We began with a nanobody modelled against a DUF4259 domain-containing protein from Pseudomonas, lying across a largely helical patch and using its framework as well as its loops. Every structure here was predicted, and every shift in binding was a computer's estimate, with nothing measured.

The target sequence was: MTGFSNLIWQWYGAEEHERIAAISKAIPALEFLAMDAELQQLTIPDCPACEVWSSKMLPIHATVEACGAVLPDDVSSLLGRVWGLCQSLNDLELPCHDRTIFEFEQWQPLREAARQVLIAMEAAAIEPFLSDLS

The starting nanobody was: QLQLVESGGGLVQPGGSLRLSCEASGSVGSISSVAWYRQAPGKQRELVAWITSSGAGGYADSVKGRFTISRDNAKNTVYLQMNSLRPEDTAIYYCAARRSRTDSGSIHWGKGTPVTVSS

The two are predicted to dock like this:
């Protein structure tokens, strides 16, 4: 079976370091985006709106920019949906300190989309070896 | 500094077997991850199999079930056991690895070992 793990190793042999780095940052970001509200609040205690945008949402855009044309179609499409939902949530323009950001119903489709990307990327299988490759 | 030497290639009949070795040498410690790639004339180099420092590994679909990758950390060597060989397995086989103790990001490649499976 040609899976997403093999794609990462193909990129490694072709020295596509930027693509691998983007995936390596995207997976923890997607894991955060998929968390329920309570766990998200525990993970980002200080300035939620700013840190969510900079450390969890922007890496998704960076991955679309670095790899979008070379990702499998289903992964590319789902990742684009995640980014679009990130932008929609960011358009609410909440104050950086507003911790109620994680309780907004707009999170529900984002969490589901992020979960779908993680499955399509085989994140559980690749995350343990990405440090060997980066 | 780090040098990789592939060996074990040769001429074999369809259905035969070969065991390739990728031995690392130099003044560095153990290698962390190793992958085997192959390149046939006029084709792009393709992934064959990979193995991580923890021993997790994988295979390209075209070789799954026929090839087995393994490592012997005491000898700083990775093996590719190739069974049930087919003419389409004919290629130059390369191993690639990175140093386990230094990051640099650089991949080191061997010179390759030719494998020919005659019909």
């Amino acid at each position: 079976m040609t899976g997403f793990s093999n794609l990462i190793w193909q990129w490694y042999g072709a020295e596509e370091h930027e693509r691998i780095a983007a995936i390596s940052k995207a997976i923890p970001a997607l894991e955060f985006l998929a968390m329920d509200a309570e766990l998200q609040q525990l993970t980002i205690p200080d300035c939620p709106a700013c840190e969510v945008w900079s450390s969890k949402m922007l890496p998704i855009h960076a991955t679309v920019e670095a790899c979008g044309a070379v990702l499998p179609d289903d992964v590319s499409s789902l990742l684009g949906r995640v980014w679009g939902l990130c932008q929609s949530l960011n358009d609410l323009e909440l104050p950086c300190h507003d911790r109620t950001i994680f309780e907004f119903e707009q999170w529900q489709p984002l969490r589901e989309a992020a979960r779908q990307v993680l499955i399509a990327m085989e994140a559980a299988a690749i995350e343990p070896f990405l440090s060997d490759l980066s | 500094q780090l040098q990789l030497v592939e060996s074990g290639g040769g001429l074999v009949q369809p259905g035969g077997s070969l065991r390739l070795s990728c031995e690392a040498s130099g003044s560095v410690g153990s290698i962390s991850s190793v992958a085997w790639y192959r390149q046939a004339p006029g084709k792009q180099r393709e992934l064959v199999a990979w193995i991580t420092s923890s021993g997790a590994g994988g295979y390209a679909d075209s070789v799954k079930g026929r090839f087995t990758i393994s490592r012997d950390n005491a000898k700083n060597t990775v093996y590719l056991q190739m069974n049930s060989l087919r003419p389409e397995d004919t290629a130059i086989y390369y191993c690639a690895a990175r140093r386990s103790r230094t990051d640099s990001g650089s991949i080191h490649w061997g010179k390759g070992t030719p494998v020919t499976v005659s019909s």

I numbered each chain sequentially, without an antibody scheme. The target's W9 lay among the binder's S33, A35, L47 and W50. In CDR2, W50 and T52 rested against target F129, while in CDR3, R98 reached target L133 and S134. Each mutant was built on the best design so far, which I called the baseline.

The first mutant combined S32→N and W50→L. Binder S32 had only grazed target D132, whereas W50 had hydrogen-bonded to target N6 and leaned on W9 and F129. As for binding, this pair was predicted to hold the target far more loosely than the baseline. No reliable pose emerged. Leucine lacks both the broad ring and the hydrogen-bond donor of tryptophan, a plausible cause, though the changes were not separated.

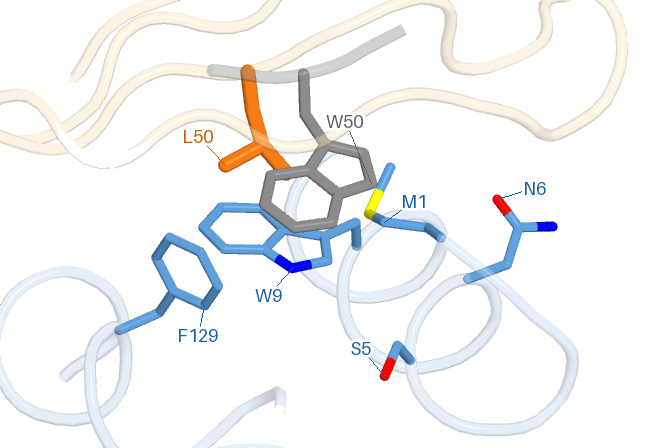
W50→L is shown near target N6, W9 and F129, with the old side chain gray, the new one orange and target residues blue. Each close-up shows one of several predicted models, with close polar atoms joined by dashes; only those that persist from model to model count as bonds in the text.

Next came S32→Y, W50→Y and Y59→S, revisiting those positions and adding Y59, whose backbone had bonded to target N6. If I had to sum up the prediction in a word, it would be worse, and by a wide margin. The model could not place the binder with confidence. Perhaps a smaller aromatic could not span the same surface as tryptophan, but either companion change might have contributed.

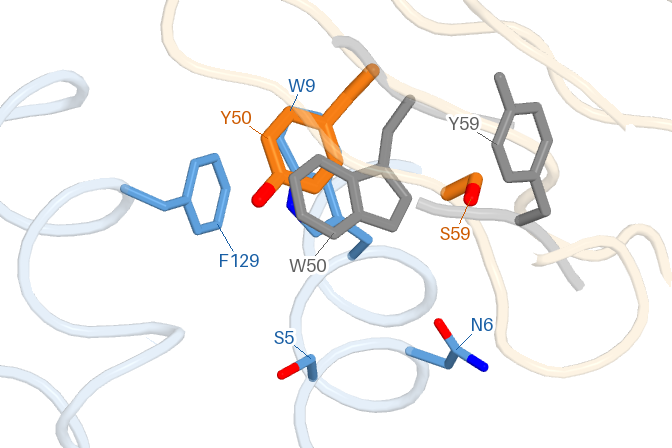
W50→Y and Y59→S appear with target S5, N6, W9 and F129.

S53→H and S100→R altered the margins of the interface: S53 had brushed target D132, and S100 had no lasting partner. The computed outcome for engagement of the target was an improvement, and this became the baseline. Neither new side chain made a steady contact, although binder S32 now settled against target D132. Extra positive charge may have suited this acidic target, but the contacts offered no direct explanation.

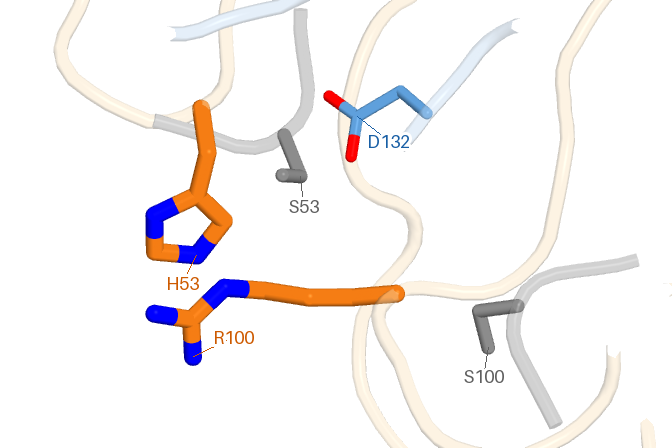
S53→H and S100→R are drawn with target D132.

Then came S33→D with Y59→H. S33 had touched target W9 and hydrogen-bonded to D132, and Y59 had its backbone bond to target N6. The predicted consequence for complex formation was a large loss, with no trustworthy pose. I suspected the aspartate, which would put a negative charge beside the target's own D132.

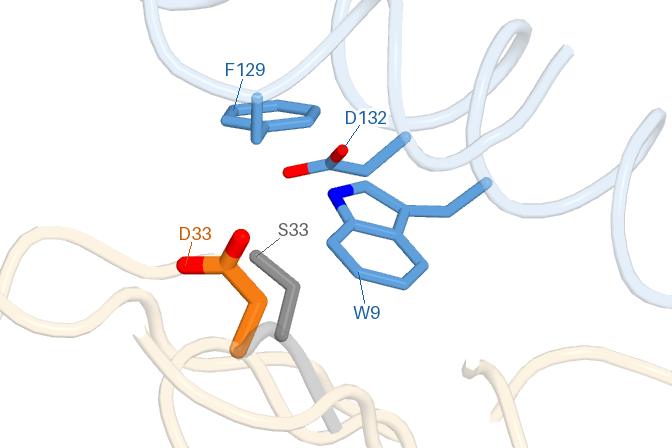
S33→D is shown beside target W9, F129 and D132.

S33→F and A96→Y replaced that same serine and a CDR3 alanine that had just reached target Y12. With these two, the binder was expected to bind much more weakly, and its placement was uncertain. Two large rings may simply have needed more room than the target surface allowed.

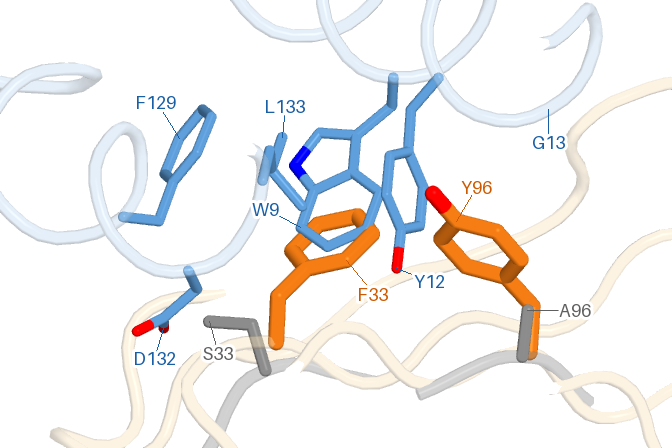
S33→F and A96→Y, laid onto the baseline pose, appear with target W9, Y12, F129 and D132.

S32→M was paired with Y59→H. In this baseline, S32 both touched and hydrogen-bonded to target D132, while the Y59 backbone held target N6. In a word, the prediction was worse. H59 kept the backbone bond, and M32 still met target D132 but without a hydrogen bond. Losing the serine hydroxyl was a reasonable explanation, though a cost from histidine could not be excluded.

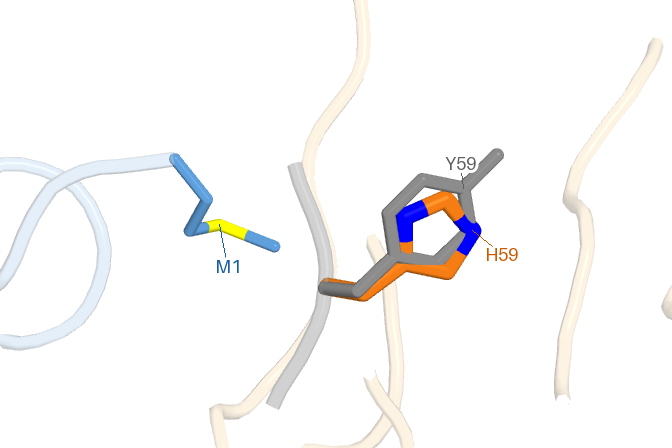
Y59→H is drawn with target M1.

Another mutant carried S32→K, A96→I and I107→V. S32 had bonded to target D132, and target Y12 had been met lightly by A96 and more fully by I107. The modelled result for target engagement was a loss. I96 now pressed on target Y12, and V107 on Y12 and E15, but K32 lay against target D132 without a hydrogen bond. Apparently neither an opposite charge nor the added packing made up for what was removed.

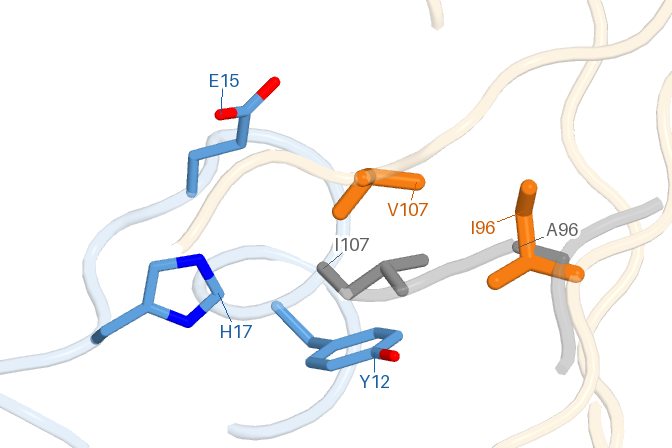
I107→V and A96→I appear with target Y12, E15 and H17.

V34→Y and Y59→S followed. V34 had skimmed target W9, and Y59 had bonded to target N6 through its backbone. For complex formation, the calculation gave a large loss and no dependable pose. The residue at binder position 34 usually points into the nanobody core, so tyrosine might have distorted the fold there. The contacts alone did not settle it.

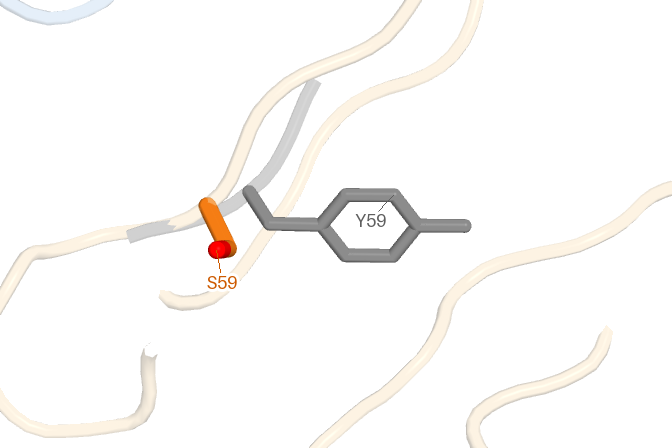
Y59→S is shown, with no target residue near enough to draw.

Y59→A, R98→Y and I107→L came together. Y59 had the backbone link to target N6; R98 had lain against target Y12 and L133 and bonded to the D132 backbone; I107 had touched target Y12. Regarding binding, the trio was predicted to grip far more loosely. The model found no convincing arrangement. A rigid ring at 98 may have fitted poorly where flexible arginine could bend, but I could not single it out.

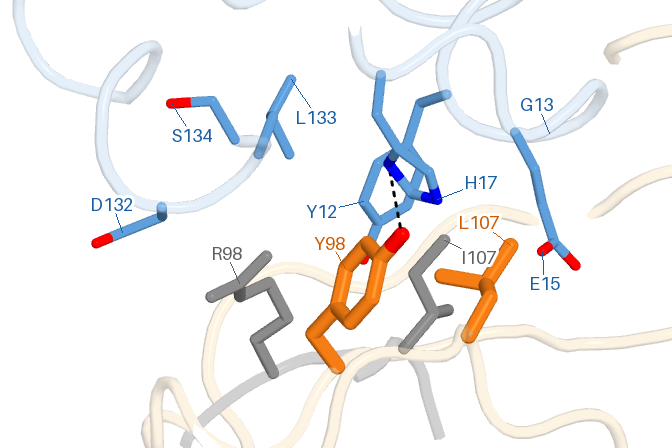
R98→Y and I107→L are drawn with target Y12, E15, D132 and L133.

Then we had S33→A, H53→S and R98→A. S33 had contacted target W9 and D132, H53 had no stable partner, and R98 had reached target Y12, D132 and L133. My one-word summary of this prediction was better, and the mutant became the baseline, keeping R100.

A33 nestled against target W9 and F129, and A98 against L133. Binder Y37 gained packing on target W9, and the binder's A97 backbone bonded to target Y12. S32 stopped packing against target D132 but kept its hydrogen bond. Smaller side chains may have let the surfaces fit more closely, outweighing the lost polar bonds, though the credit belonged to the changes as a set.

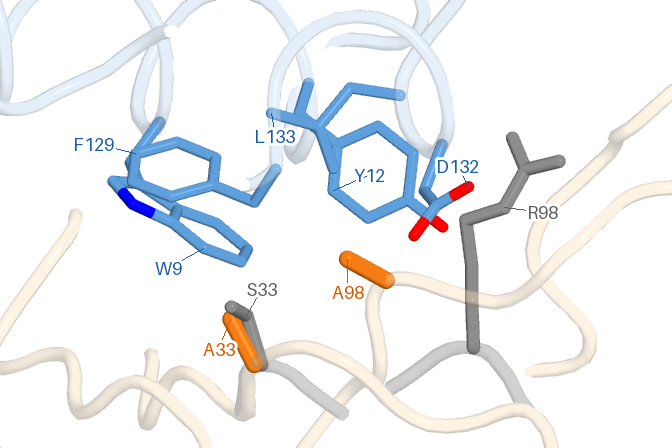
R98→A and S33→A appear with target W9, Y12, F129, D132 and L133, with the parent binder laid onto the mutant's pose.

A35→W and A96→L changed two alanines, one resting on target W9 and the other just within reach of target Y12. The computed effect on engagement was a heavy loss, and no credible pose remained. Binder A35 probably formed part of the hollow that received target W9, and a tryptophan there would compete for that space.

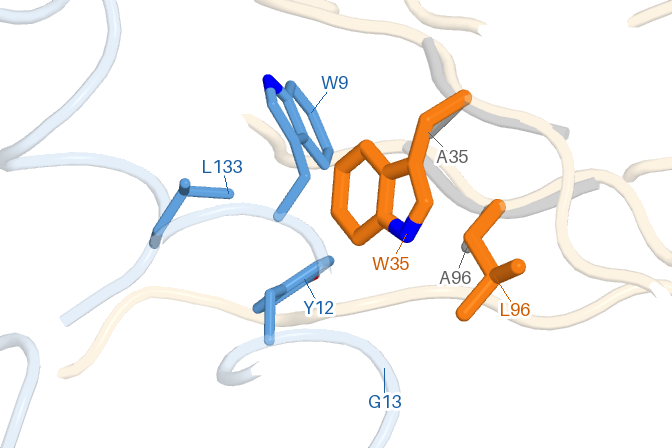
A35→W and A96→L, laid onto the baseline pose, are shown with target W9, Y12, G13 and L133.

Next were S32→Y, A33→Y and A97→F. S32 had touched target F129 and bonded to D132, A33 had met target W9 and F129, and the A97 backbone had bonded to target Y12. Their expected consequence for the complex was a large loss. Y33 contacted target W9, F129 and D132 and bonded to the P128 backbone, but the binder shifted. Y32 and F97 had no steady partners, Y37 lost its packing on target W9, and A98 left target L133. The ring at 33 may have gained its contacts by displacing its neighbors.

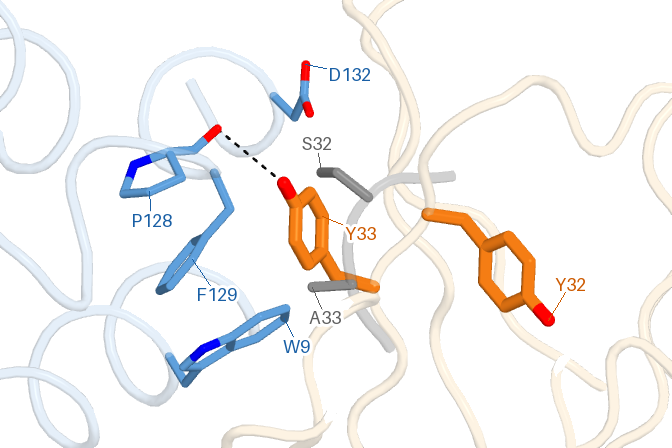
A33→Y and S32→Y are drawn with target W9, P128, F129 and D132.

W50→M came with S106→Q and I107→N. W50 had covered target S5, W9 and F129 and bonded to N6, S106 had grazed target E15, and I107 had rested on target Y12. Here the binder was modelled as holding on far less tightly. The pose moved: M50 touched target M1 and W9, Q106 made no lasting contact, and N107 only brushed target E15. Losing packing at two separate parts of the interface likely mattered.

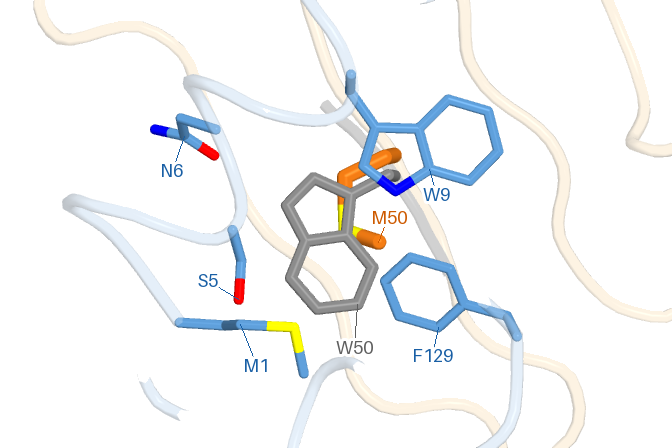
W50→M appears with target M1, S5, N6, W9 and F129.

S32→V, A98→L and S104→G replaced the serine beside target F129 and D132, the alanine on target L133, and a serine with no regular contact. Put in a word, the forecast was worse. V32 touched target D132 without bonding, L98 reached target W9, D132 and L133, and the binder's R101 backbone bonded to target D132. However, binder A33 lost target F129, Y37 its packing on target W9, and A97 its bond to target Y12. Leucine may have propped the surfaces apart, and the missing hydroxyl at 32 may have added to the cost.

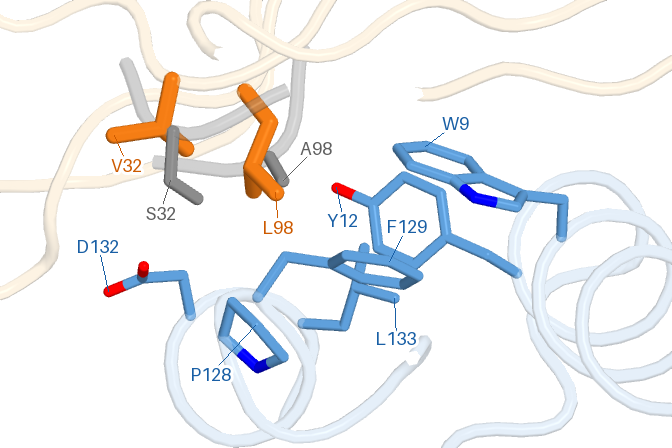
A98→L and S32→V are shown with target W9, Y12, F129, D132 and L133.

W50→Q, R99→D and I107→V altered the tryptophan spanning target S5, N6, W9 and F129, an arginine skimming target D132, and the isoleucine on target Y12. The predicted outcome for engagement was a steep loss, without a reliable pose. Glutamine can hydrogen-bond but offers no aromatic face, and an aspartate near target D132 could have added repulsion.

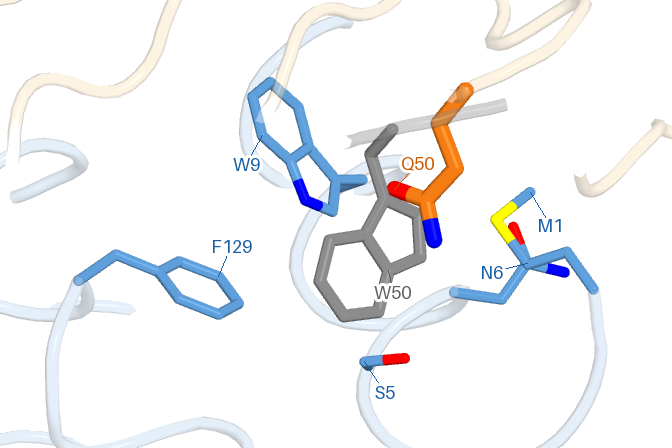
W50→Q is drawn with target M1, S5, N6, W9 and F129.

R100→L and R101→T changed neighboring CDR3 arginines. R100 had lightly touched target D132, while R101 had lain against target S134 and bonded to its backbone. The computed consequence for complex formation was a large loss, and the binder could not be placed securely. Removing positive charge near the target's acidic end was one plausible reason, and losing R101's contacts was another.

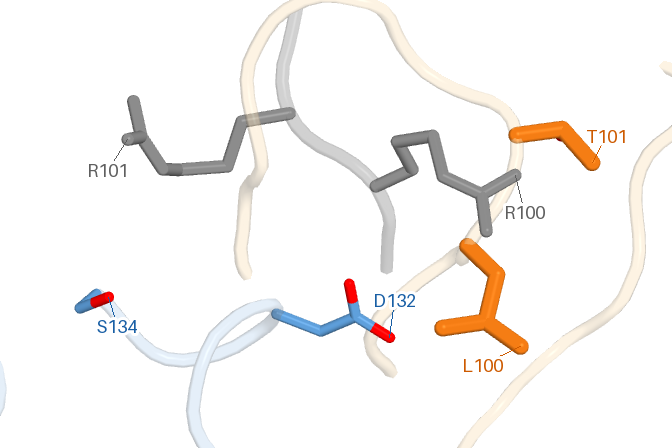
R100→L and R101→T, laid onto the baseline pose, appear with target D132 and S134.

The best design overall was therefore the tenth mutant, which differed from the start by S33→A, R98→A and S100→R, position 53 having returned to serine. Its predicted binding ranked far above the start's, although confidence in its interface was only moderate.

Its sequence was: QLQLVESGGGLVQPGGSLRLSCEASGSVGSISAVAWYRQAPGKQRELVAWITSSGAGGYADSVKGRFTISRDNAKNTVYLQMNSLRPEDTAIYYCAAARRRTDSGSIHWGKGTPVTVSS

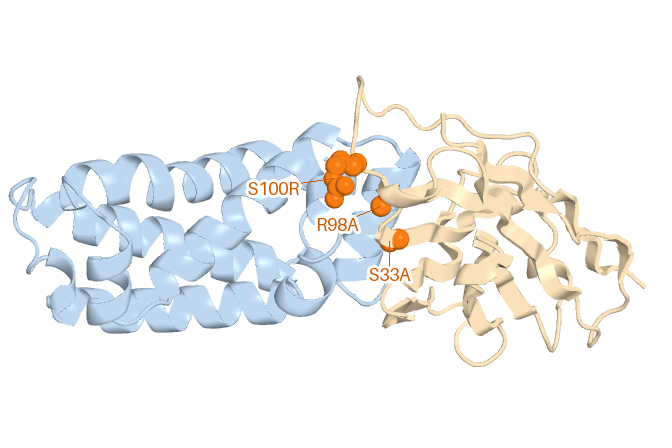
The whole final complex is shown with the target pale blue, the binder pale orange and the side chains that differ from the start as orange spheres.

So what did this target want from a binder? The predictions favored a close fit around target W9 and F129, with small alanines at binder positions 33 and 35, a broad tryptophan at 50, and alanine at 98 against target L133. Framework Y37, L47, D61 and W109 supported that fit, though they were never varied. Around it, the best-ranked design had a serine at 32 to bond with target D132, isoleucine at 107 on target Y12, and arginines at 100 and 101 near the target's acidic end.

The predictions disfavored mutants that added bulk at binder positions 32 to 35 or 96 to 98, placed an acid near target D132, or replaced binder W50, Y59, I107 or the arginine pair. Because changes always came in groups, these preferences remained inferences, but they pointed toward leaving room for the target's rings and keeping polar and positive partners at the rim.